Researcher: The target is a bacterial DUF4258 domain-containing protein, or possibly one domain of it: MSFREIKWKVIECLKNGNIEFEARREIQLKNLLSTGDISPFEVAALIGRASGDNHQVRPHHFDSSIDVHIITVMRAGTEWYIKWYFTDPISVFISVHH

The starting binder is an antibody Fv, numbered sequentially along each chain: VH: QVQLVQSGAEVKKPGSSVKVSCKASGGTSNDYVISWVRQAPGQGLEWMGWIIPNVDFANYAQKFQGRVIITADESSNTAYMELNSLKSEDTAVYYCAKRSDDYDDSDLTYFFSILSIWGQGTMVTVSS VL: DIVLTQTPLSLPVSLGDQASISCRSSQSHLKSRGFGNAHWYLQKPGQSPKLLIYKDSNRYSGVPDRFSGSGSGTDFTLKISRVEAEDLGVYFCSQLNPNYRITFGAGTKLELK

Backbone model:
């Protein structure tokens, strides 16, 4: 998949509410989407600003067949970190923080 | 500095539709949110909806749900507001507005709430 | 959605007067992130609205220091220390709803006596 296709896919999940979270106490501090301190609209808009230069792919710690997508994007002087993977038709968010 | 330039005034009959354009120019139009706000003659400001152009996602005021369609063409840096089934009470000036990037705050809610750049307005007159 | 109640709806003044405009929000539990803040606009006759004050008290670029904003909870105030002719027009407050919809107050017309 190209970055454009990856971006469109996760944005569609955010728009449709097809999202889940990895549940860990430590992850709550690093996942403002799961705590409700950022909305799916805001996360979609952040991801929408990203280019391929802002995107990395790494294997998941617990399942190396799963690609973890990582975006780092600057918005209004703040650097945002967003990590997720797909479990179609769902995007599972690991991190959303600055 | 980014400027918002809107399409010209329109005269419409009841039951028809209008589509107003809003082109961002004068900088990078990687903007996050564009809102549409209308003002009937002698009345206050009425928020209609917004769009996040780069993800093609719109949100609408409940009053306009089902009658308004807000779209964007990211390649031309242009947003559109289409209002259907026009009535005489839809006679108003229609504005597009957005937050500028010269505003220094990391809280993303302010991209939705702070309207620092306004288009010149488009008068839409609905009369039989 | 939030209802913003502005008082007064009309404020007659003489040039040089101090003016004070109130905006009251119908919801008091919006005190996180950019919710619960008010923003202020001035619309001069025949012009588009212009941002004056954002986040309750911050003056936007180019706004004279005779304009000040304050507020907490549900009560927000815009003050003009000495009204000048270019300050005449309609003042609107706004607030972001938790559902990301925008509410405007009905406006306060600042006009000469």
């Amino acid at each position: 998949m190209s970055f454009r296709e990856i971006k469109w896919k996760v944005i569609e999940c955010l728009k449709n509410g097809n999202i889940e979270f990895e549940a860990r106490r430590e992850i709550q501090l690093k996942n403002l989407l799961s705590t409700g301190d950022i909305s799916p609209f805001e996360v979609a808009a952040l991801i929408g600003r990203a280019s391929g230069d802002n995107h990395q792919v790494r294997p998941h710690h617990f399942d190396s067949s799963i690609d973890v997508h990582i975006i780092t994007v600057m918005r209004a002087g703040t650097e945002w970190y967003i990590k997720w993977y797909f479990t179609d038709p769902i995007s599972v968010f690991i991190s959303v923080h600055h | 500095q980014v400027q918002l330039v809107q399409s010209g005034a329109e005269v419409k009959k009841p039951g028809s539709s209008v589509k107003v354009s809003c082109k961002a120019s004068g900088g990078t139009s990687n903007d996050y949110v564009i809102s549409w706000v209308r003002q009937a003659p002698g009345q206050g400001l009425e928020w209609m909806g917004w769009i996040i152009p780069n993800v093609d996602f719109a949100n609408y005021a409940q009053k306009f749900q089902g009658r308004v369609i807000i779209t964007a063409d990211e390649s031309s840096n242009t947003a559109y507001m289409e209002l259907n089934s026009l009535k005489s009470e839809d006679t108003a000036v229609y504005y597009c507005a957005k937050r500028s990037d010269d505003y220094d705050d990391s809280d993303l809610t302010y991209f939705f709430s702070i309207l620092s750049i306004w288009g010149q307005g488009t008068m839409v007159t609905v009369s039989s | 959605d939030i209802v913003l109640t502005q008082t007064p709806l009309s404020l007659p003044v003489s040039l040089g007067d101090q003016a004070s405009i109130s905006c009251r929000s119908s919801q008091s539990h919006l005190k996180s992130r950019g919710f619960g803040n008010a923003h202020w606009y001035l619309q001069k006759p025949g012009q588009s609205p212009k941002l004056l004050i954002y986040k309750d008290s911050n003056r936007y670029s180019g706004v004279p220091d005779r304009f000040s904003g304050s507020g907490s909870g549900t009560d927000f105030t815009l003050k003009i220390s000495r009204v000048e002719a270019e300050d005449l027009g309609v003042y609107f407050c706004s607030q972001l709803n938790p559902n990301y919809r925008i509410t405007f107050g009905a406006g306060t017309k600042l006009e000469l006596k």

How does it sit?

Modeller: All structures and binding effects here are computed, not measured. The Fv lies across the target helix bearing F41, E42 and A45. Heavy-chain W50 and F57 meet F41, while heavy-chain V55 rests on I11 of another target helix. CDR-H3 reaches from the target's E42 to R75, with heavy-chain L108 against both. Light-chain R33 forms a salt bridge with target E42 and hydrogen-bonds to the D37 backbone. Light-chain Y100 hydrogen-bonds to target S39 and E42 and leans on F41.

Researcher: Would you expect light-chain R33S+Y100N to destabilise the complex?

Modeller: Yes, it is predicted to be greatly destabilised, with no reliable binding arrangement. Serine cannot keep arginine's salt bridge to target E42, and asparagine lacks tyrosine's ring against F41. Either loss could be responsible.

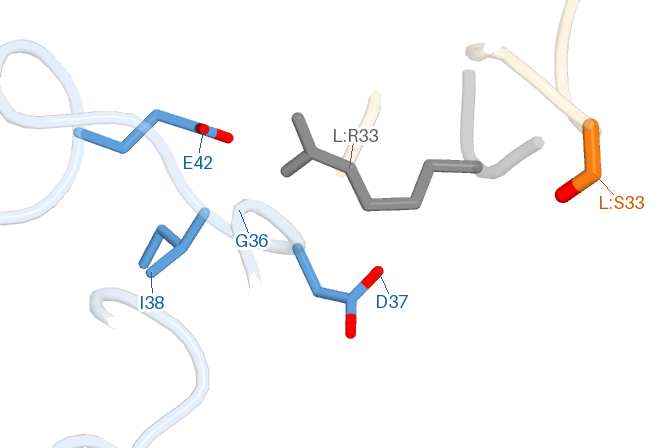
Light-chain R33S, overlaid on the earlier pose near target D37, I38 and E42, with the old side chain gray, the new one orange and target residues blue. Here and below, any dashes link polar atoms that lie close in one sampled model; the description keeps to bonds found in a majority of the models.

Researcher: Is light-chain Y100E, on its own, a stronger binder than the starting design or a weaker one?

Modeller: Neither; predicted binding is about equal. Glutamate still touches target F41 but loses the hydrogen bonds to S39 and E42. The Fv shifts, and the backbone of heavy-chain Y110 and F111 now bonds to E42, which may compensate.

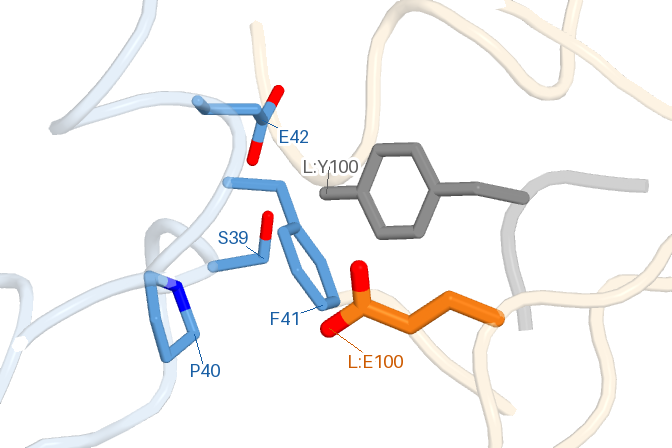
Light-chain Y100E beside target S39, P40, F41 and E42.

Researcher: Is heavy-chain N30T+I52F likely to make the binder stickier?

Modeller: No, it is likely unchanged. In CDR-H1, threonine drops asparagine's contact with target R49, while in CDR-H2 phenylalanine covers A45 as isoleucine does. Heavy-chain D104 gains a salt bridge to target R75, but CDR-H3 loses touch with A76 and T78. These changes may cancel, and we keep the starting design.

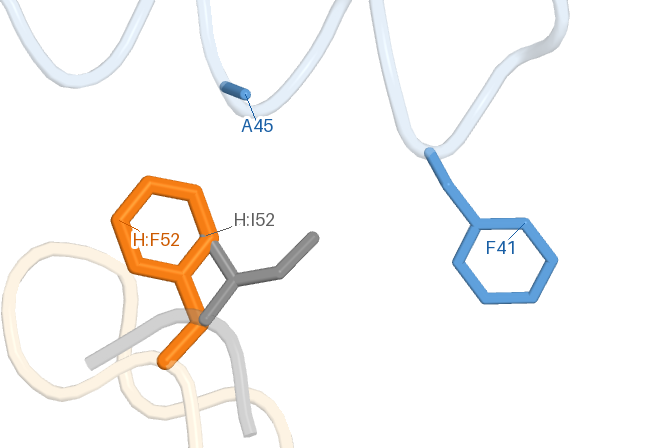
Heavy-chain I52F beside target F41 and A45.

Researcher: Would heavy-chain Y32V+V55E destabilise the complex?

Modeller: Yes, severely in the prediction, which settles on no clear pose. Valine removes the ring that lies against target A45 and R75, and glutamate brings a charge to the greasy contact with I11. This design cannot separate the effects.

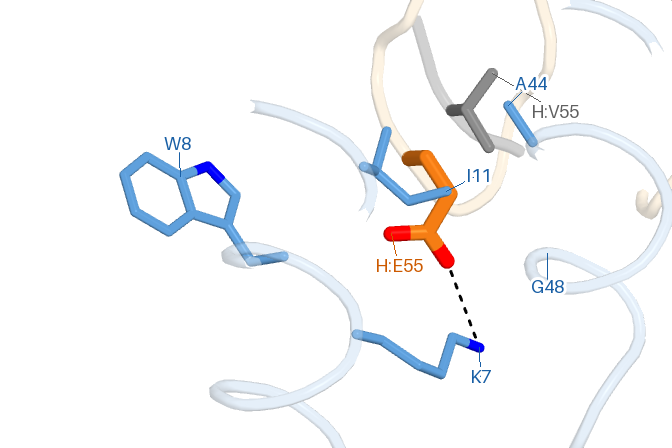
Heavy-chain V55E among target K7, W8, I11, A44 and G48.

Researcher: Which better describes heavy-chain F57P+F111N, stronger or weaker?

Modeller: Much weaker, as modelled, and its placement is uncertain. Heavy-chain F57 lies against target K15 and F41, and heavy-chain F111 against R75 and A76. Both rings disappear, and proline may also distort CDR-H2, so the cause could lie in either loop.

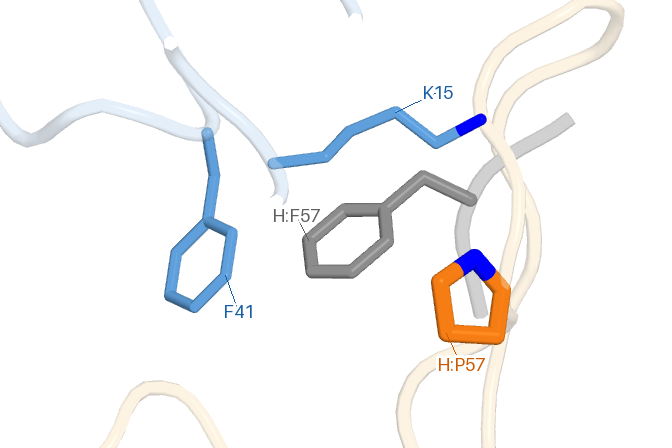
Heavy-chain F57P, overlaid on the earlier pose near target K15 and F41.

Researcher: Does heavy-chain V55R make it stickier?

Modeller: No, likely far less sticky, with no dependable pose. Valine fits against target I11 while its backbone bonds to K15. A long, charged arginine probably suits that nonpolar spot poorly.

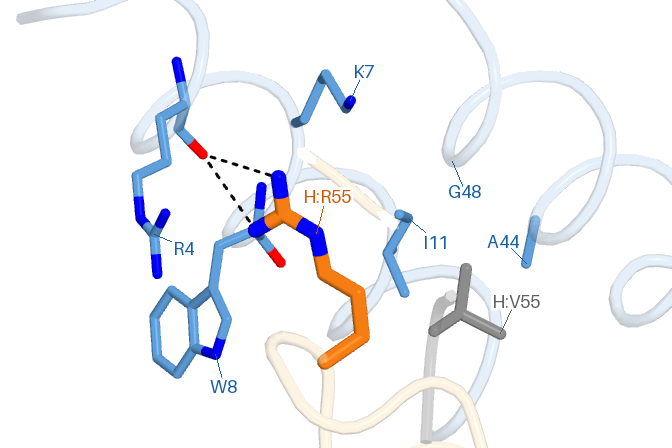
Heavy-chain V55R among target R4, K7, W8, I11, A44 and G48.

Researcher: Would the opposite charge, heavy-chain V55D, destabilise the complex?

Modeller: Yes, a large destabilisation is predicted, and the docking is again unresolved. Aspartate is close to valine in size, so bulk alone is an unlikely explanation. With either charge faring badly, I infer that target I11 favors a nonpolar partner.

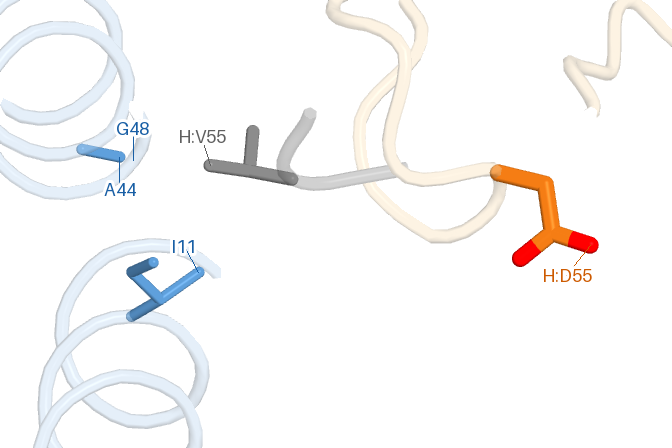
Heavy-chain V55D, overlaid on the earlier pose near target I11, A44 and G48.

Researcher: Is light-chain Y100H stronger or weaker than the starting design?

Modeller: Stronger in the prediction, and it becomes the best design so far. Histidine keeps the hydrogen bonds to target S39 and E42 and the contact with F41, while heavy-chain F111 moves from target A76 to A45. A smaller polar ring may fit more comfortably, though the contacts do not clearly explain the gain.

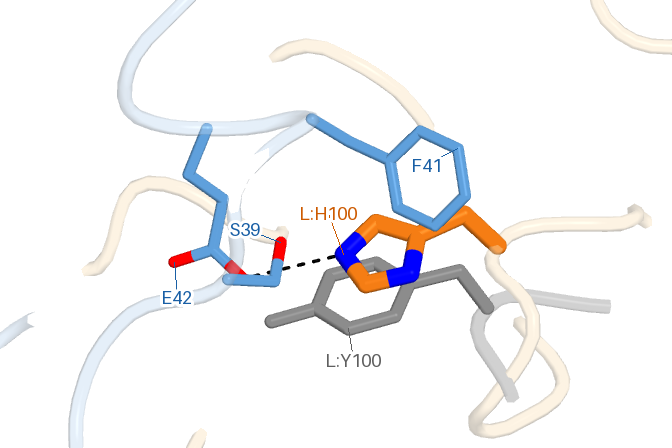
Light-chain Y100H beside target S39, F41 and E42.

Researcher: Building on that, is light-chain H100Q likely to be stickier?

Modeller: No, likely much less sticky, without a convincing pose. Glutamine can form hydrogen bonds but has no ring to lay against target F41. That may matter, yet glutamate is tolerated here in a shifted pose, so a ring is not the whole explanation.

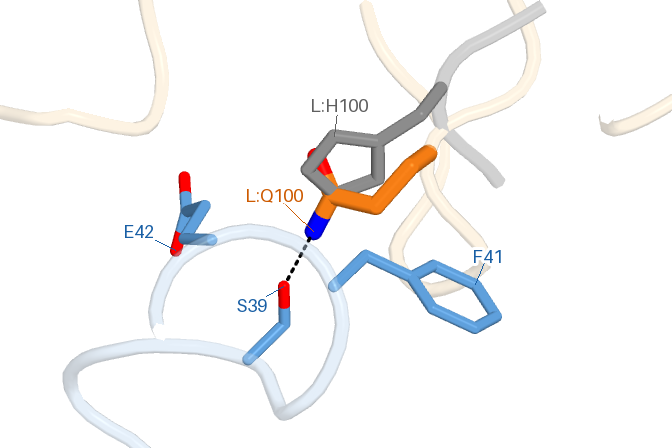
Light-chain H100Q beside target S39, F41 and E42.

Researcher: Would you expect light-chain R33P to destabilise the best design so far?

Modeller: Yes, the complex is likely destabilised. Proline makes no lasting contact, giving up both the salt bridge to target E42 and the hydrogen bond to the D37 backbone. This acidic patch seems to favor a long, positive side chain, although proline could also reshape CDR-L1.

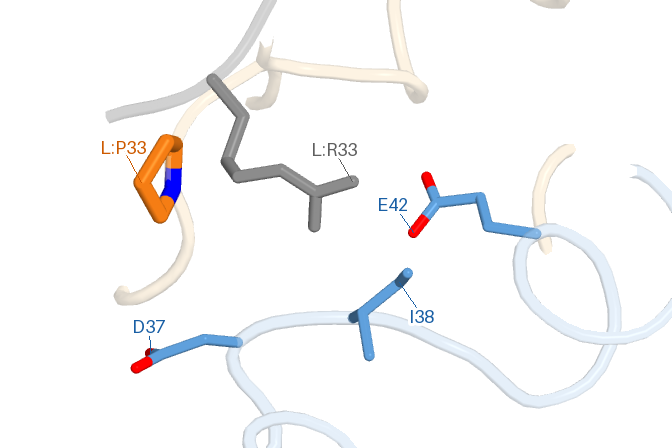
Light-chain R33P near target D37, I38 and E42.

Researcher: Is heavy-chain N54S+D104E stronger or weaker?

Modeller: Neither; it is expected to bind equivalently, so we do not keep it. Serine preserves asparagine's hydrogen bond to the target G48 backbone, and glutamate touches A76 as aspartate does. Similar chemistry appears to do the same job.

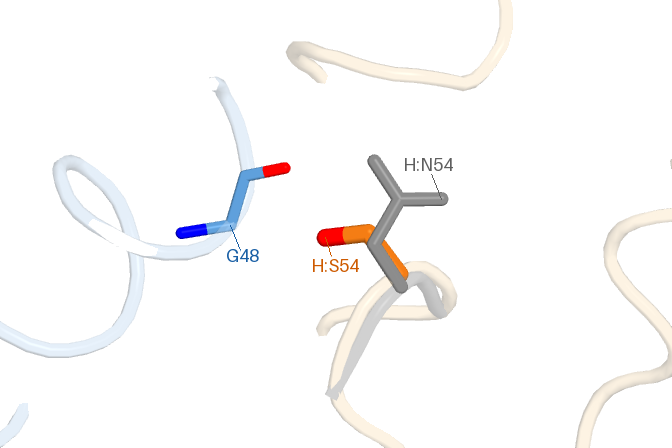
Heavy-chain N54S beside target G48.

Researcher: Is heavy-chain T109D likely to add stickiness?

Modeller: No, the prediction is far less sticky. Threonine only grazes target E42, whereas aspartate sets a negative charge beside it, so repulsion is a plausible cause. Heavy-chain I52 also loses contact with target A44. Even a marginal position can be costly to change.

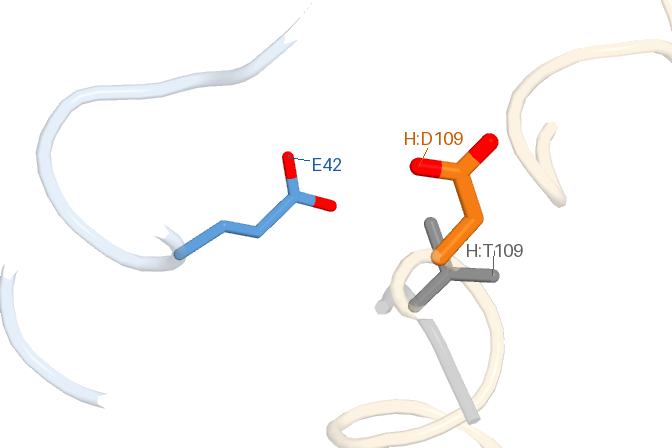
Heavy-chain T109D beside target E42.

Researcher: Would heavy-chain R99V+F112Y destabilise the complex?

Modeller: Yes, it is likely much less stable, with no trustworthy pose. Valine removes a positive charge near target R75, which might seem helpful, but arginine could also be supporting CDR-H3. Tyrosine adds a hydroxyl to a ring that sits against target F41 and E42 and may have little room. I cannot single out either mutation.

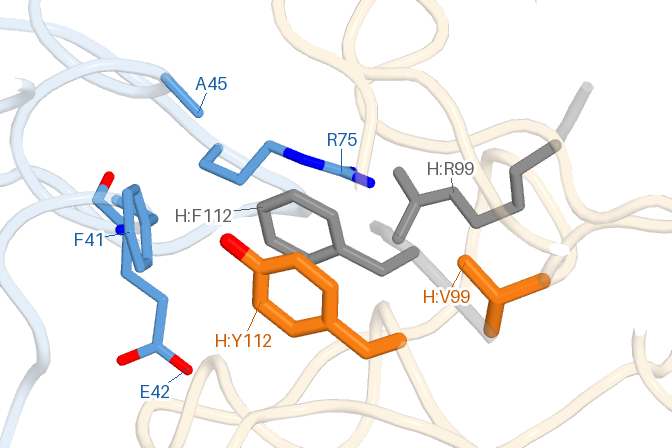
Heavy-chain R99V+F112Y with target F41, E42, A45 and R75.

Researcher: Which describes heavy-chain D104Q+D105M, stronger or weaker?

Modeller: Weaker, by prediction. The first aspartate touches target A76 and the second skims it, but neither replacement holds a contact. The Fv shifts, and heavy-chain N54 bonds to the backbone of target A45 instead of G48. Losing negative charge near target R75 may contribute.

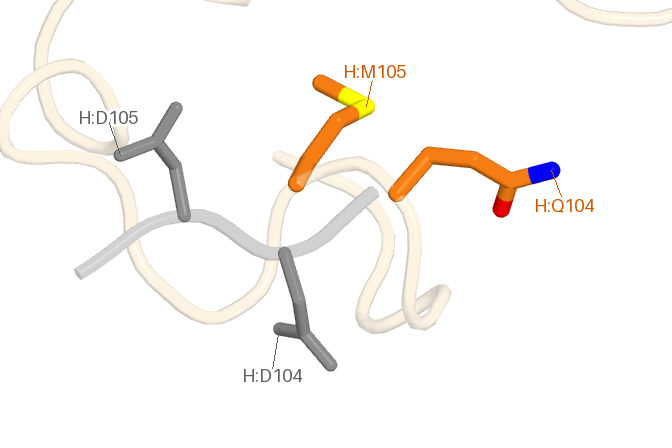
Heavy-chain D104Q+D105M, with the old binder overlaid on the new pose and no target residue close enough to draw.

Researcher: Is heavy-chain N54A+R99K likely to be stickier?

Modeller: Yes, likely stickier, and it is now the best design so far, with light-chain H100 retained. Alanine stays against target G48 without the hydrogen bond, so that bond appears dispensable. Lysine is still positive but, unlike arginine, does not sit close to target R75, and the backbone of heavy-chain D105 and S106 now bonds to R75. Reduced repulsion is plausible, though either mutation could supply the gain.

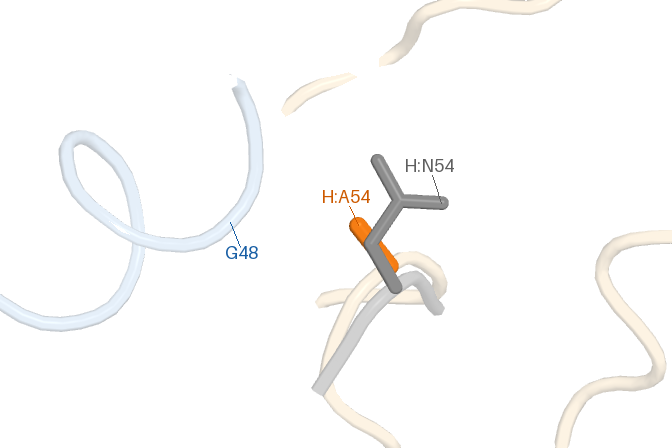
Heavy-chain N54A beside target G48.

Researcher: Would heavy-chain N30Q+Y32W destabilise that complex?

Modeller: No, stability likely stays the same, and the best design so far stands. Glutamine bonds to target R49 through its side chain in place of a backbone bond. Tryptophan keeps tyrosine's contacts with target A45, R49 and R75 and adds L46. There seems to be room for a larger ring, but no clear reward.

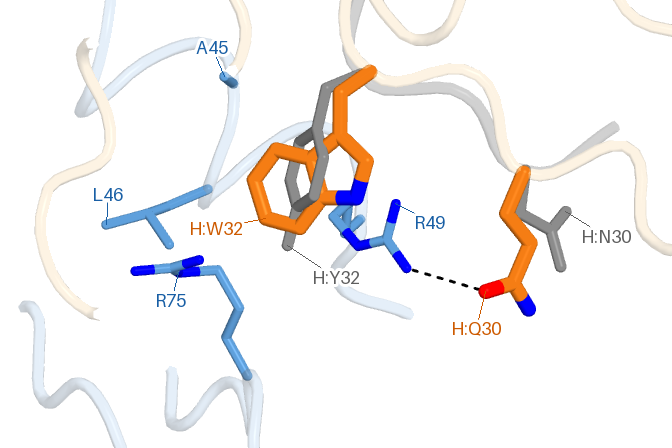
Heavy-chain N30Q+Y32W with target A45, L46, R49 and R75.

Researcher: Is heavy-chain N59W+D105G a stronger binder or a weaker one?

Modeller: A weaker one, as computed. Tryptophan lies against target F41, which asparagine hardly reaches, and glycine swaps a backbone bond to R75 for one to W80. Heavy-chain S106 also lets go of target R75, and heavy-chain D56 of K15. Glycine may loosen CDR-H3, or tryptophan may nudge CDR-H2.

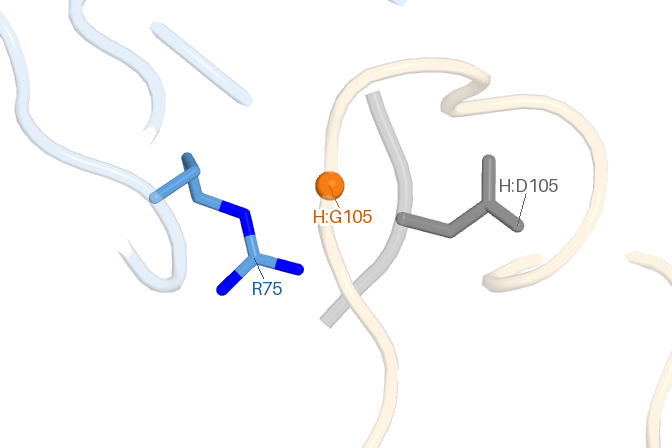
Heavy-chain D105G near target R75, with the old binder overlaid on the new pose.

Researcher: Is heavy-chain I52L + light-chain G36L likely to make the binder stickier?

Modeller: Yes, likely stickier, so both mutations are kept. Heavy-chain L52 stays on target A45 but leaves A44, and light-chain position 36 has no persistent target contact before or after. Heavy-chain D31 gains a salt bridge to target R75, and heavy-chain F111 regains A45. Meanwhile heavy-chain D105 and S106 lose their bonds to target R75, and light-chain H100 its bond to E42. The benefit may be indirect, and neither mutation can be credited alone.

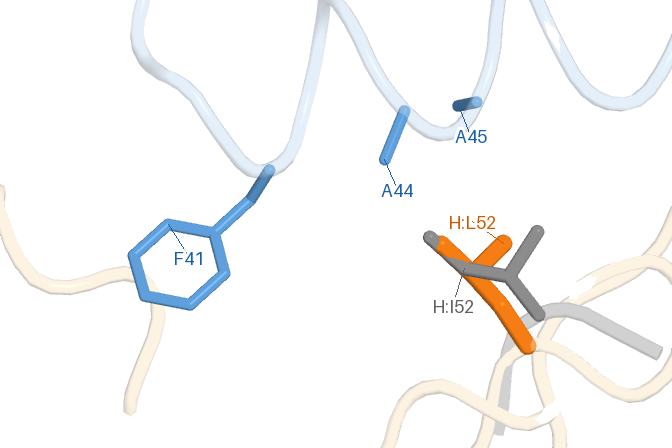
Heavy-chain I52L beside target F41, A44 and A45.

Researcher: Which design is best overall?

Modeller: The one carrying heavy-chain I52L+N54A+R99K and light-chain G36L+Y100H. It is predicted to bind far better than the start, with a confidently modelled interface.

Its sequence is: VH: QVQLVQSGAEVKKPGSSVKVSCKASGGTSNDYVISWVRQAPGQGLEWMGWILPAVDFANYAQKFQGRVIITADESSNTAYMELNSLKSEDTAVYYCAKKSDDYDDSDLTYFFSILSIWGQGTMVTVSS VL: DIVLTQTPLSLPVSLGDQASISCRSSQSHLKSRGFLNAHWYLQKPGQSPKLLIYKDSNRYSGVPDRFSGSGSGTDFTLKISRVEAEDLGVYFCSQLNPNHRITFGAGTKLELK

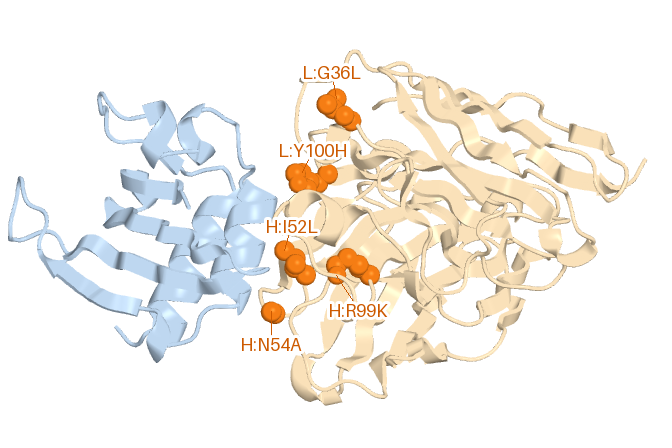
The final complex, with the target pale blue, the binder pale orange and side chains that differ from the start as orange spheres.

Researcher: What does this target want from a binder?

Modeller: The predictions favor aromatic and nonpolar cover on its central helix: heavy-chain W50, F57 and F112 around target F41, and heavy-chain L52, L108 and F111 over A45 and L46. Target I11 appears to want a nonpolar partner such as heavy-chain V55, with nearby backbone bonding to K15.

Around that core, they favor complementary charges: light-chain R33 for target E42, and heavy-chain D31 for R49 and R75. At light-chain position 100, histidine does best of those tried, bonding to target S39 and touching F41. Heavy-chain positions 30 and 54 seem more forgiving.

They argue against charge at heavy-chain 55, an acid at heavy-chain 109, proline at light-chain 33 and glutamine at light-chain 100. Paired mutations also suggest caution over removing interface rings or the aspartates at heavy-chain 104 and 105. Extra contacts alone do not reliably improve predicted binding.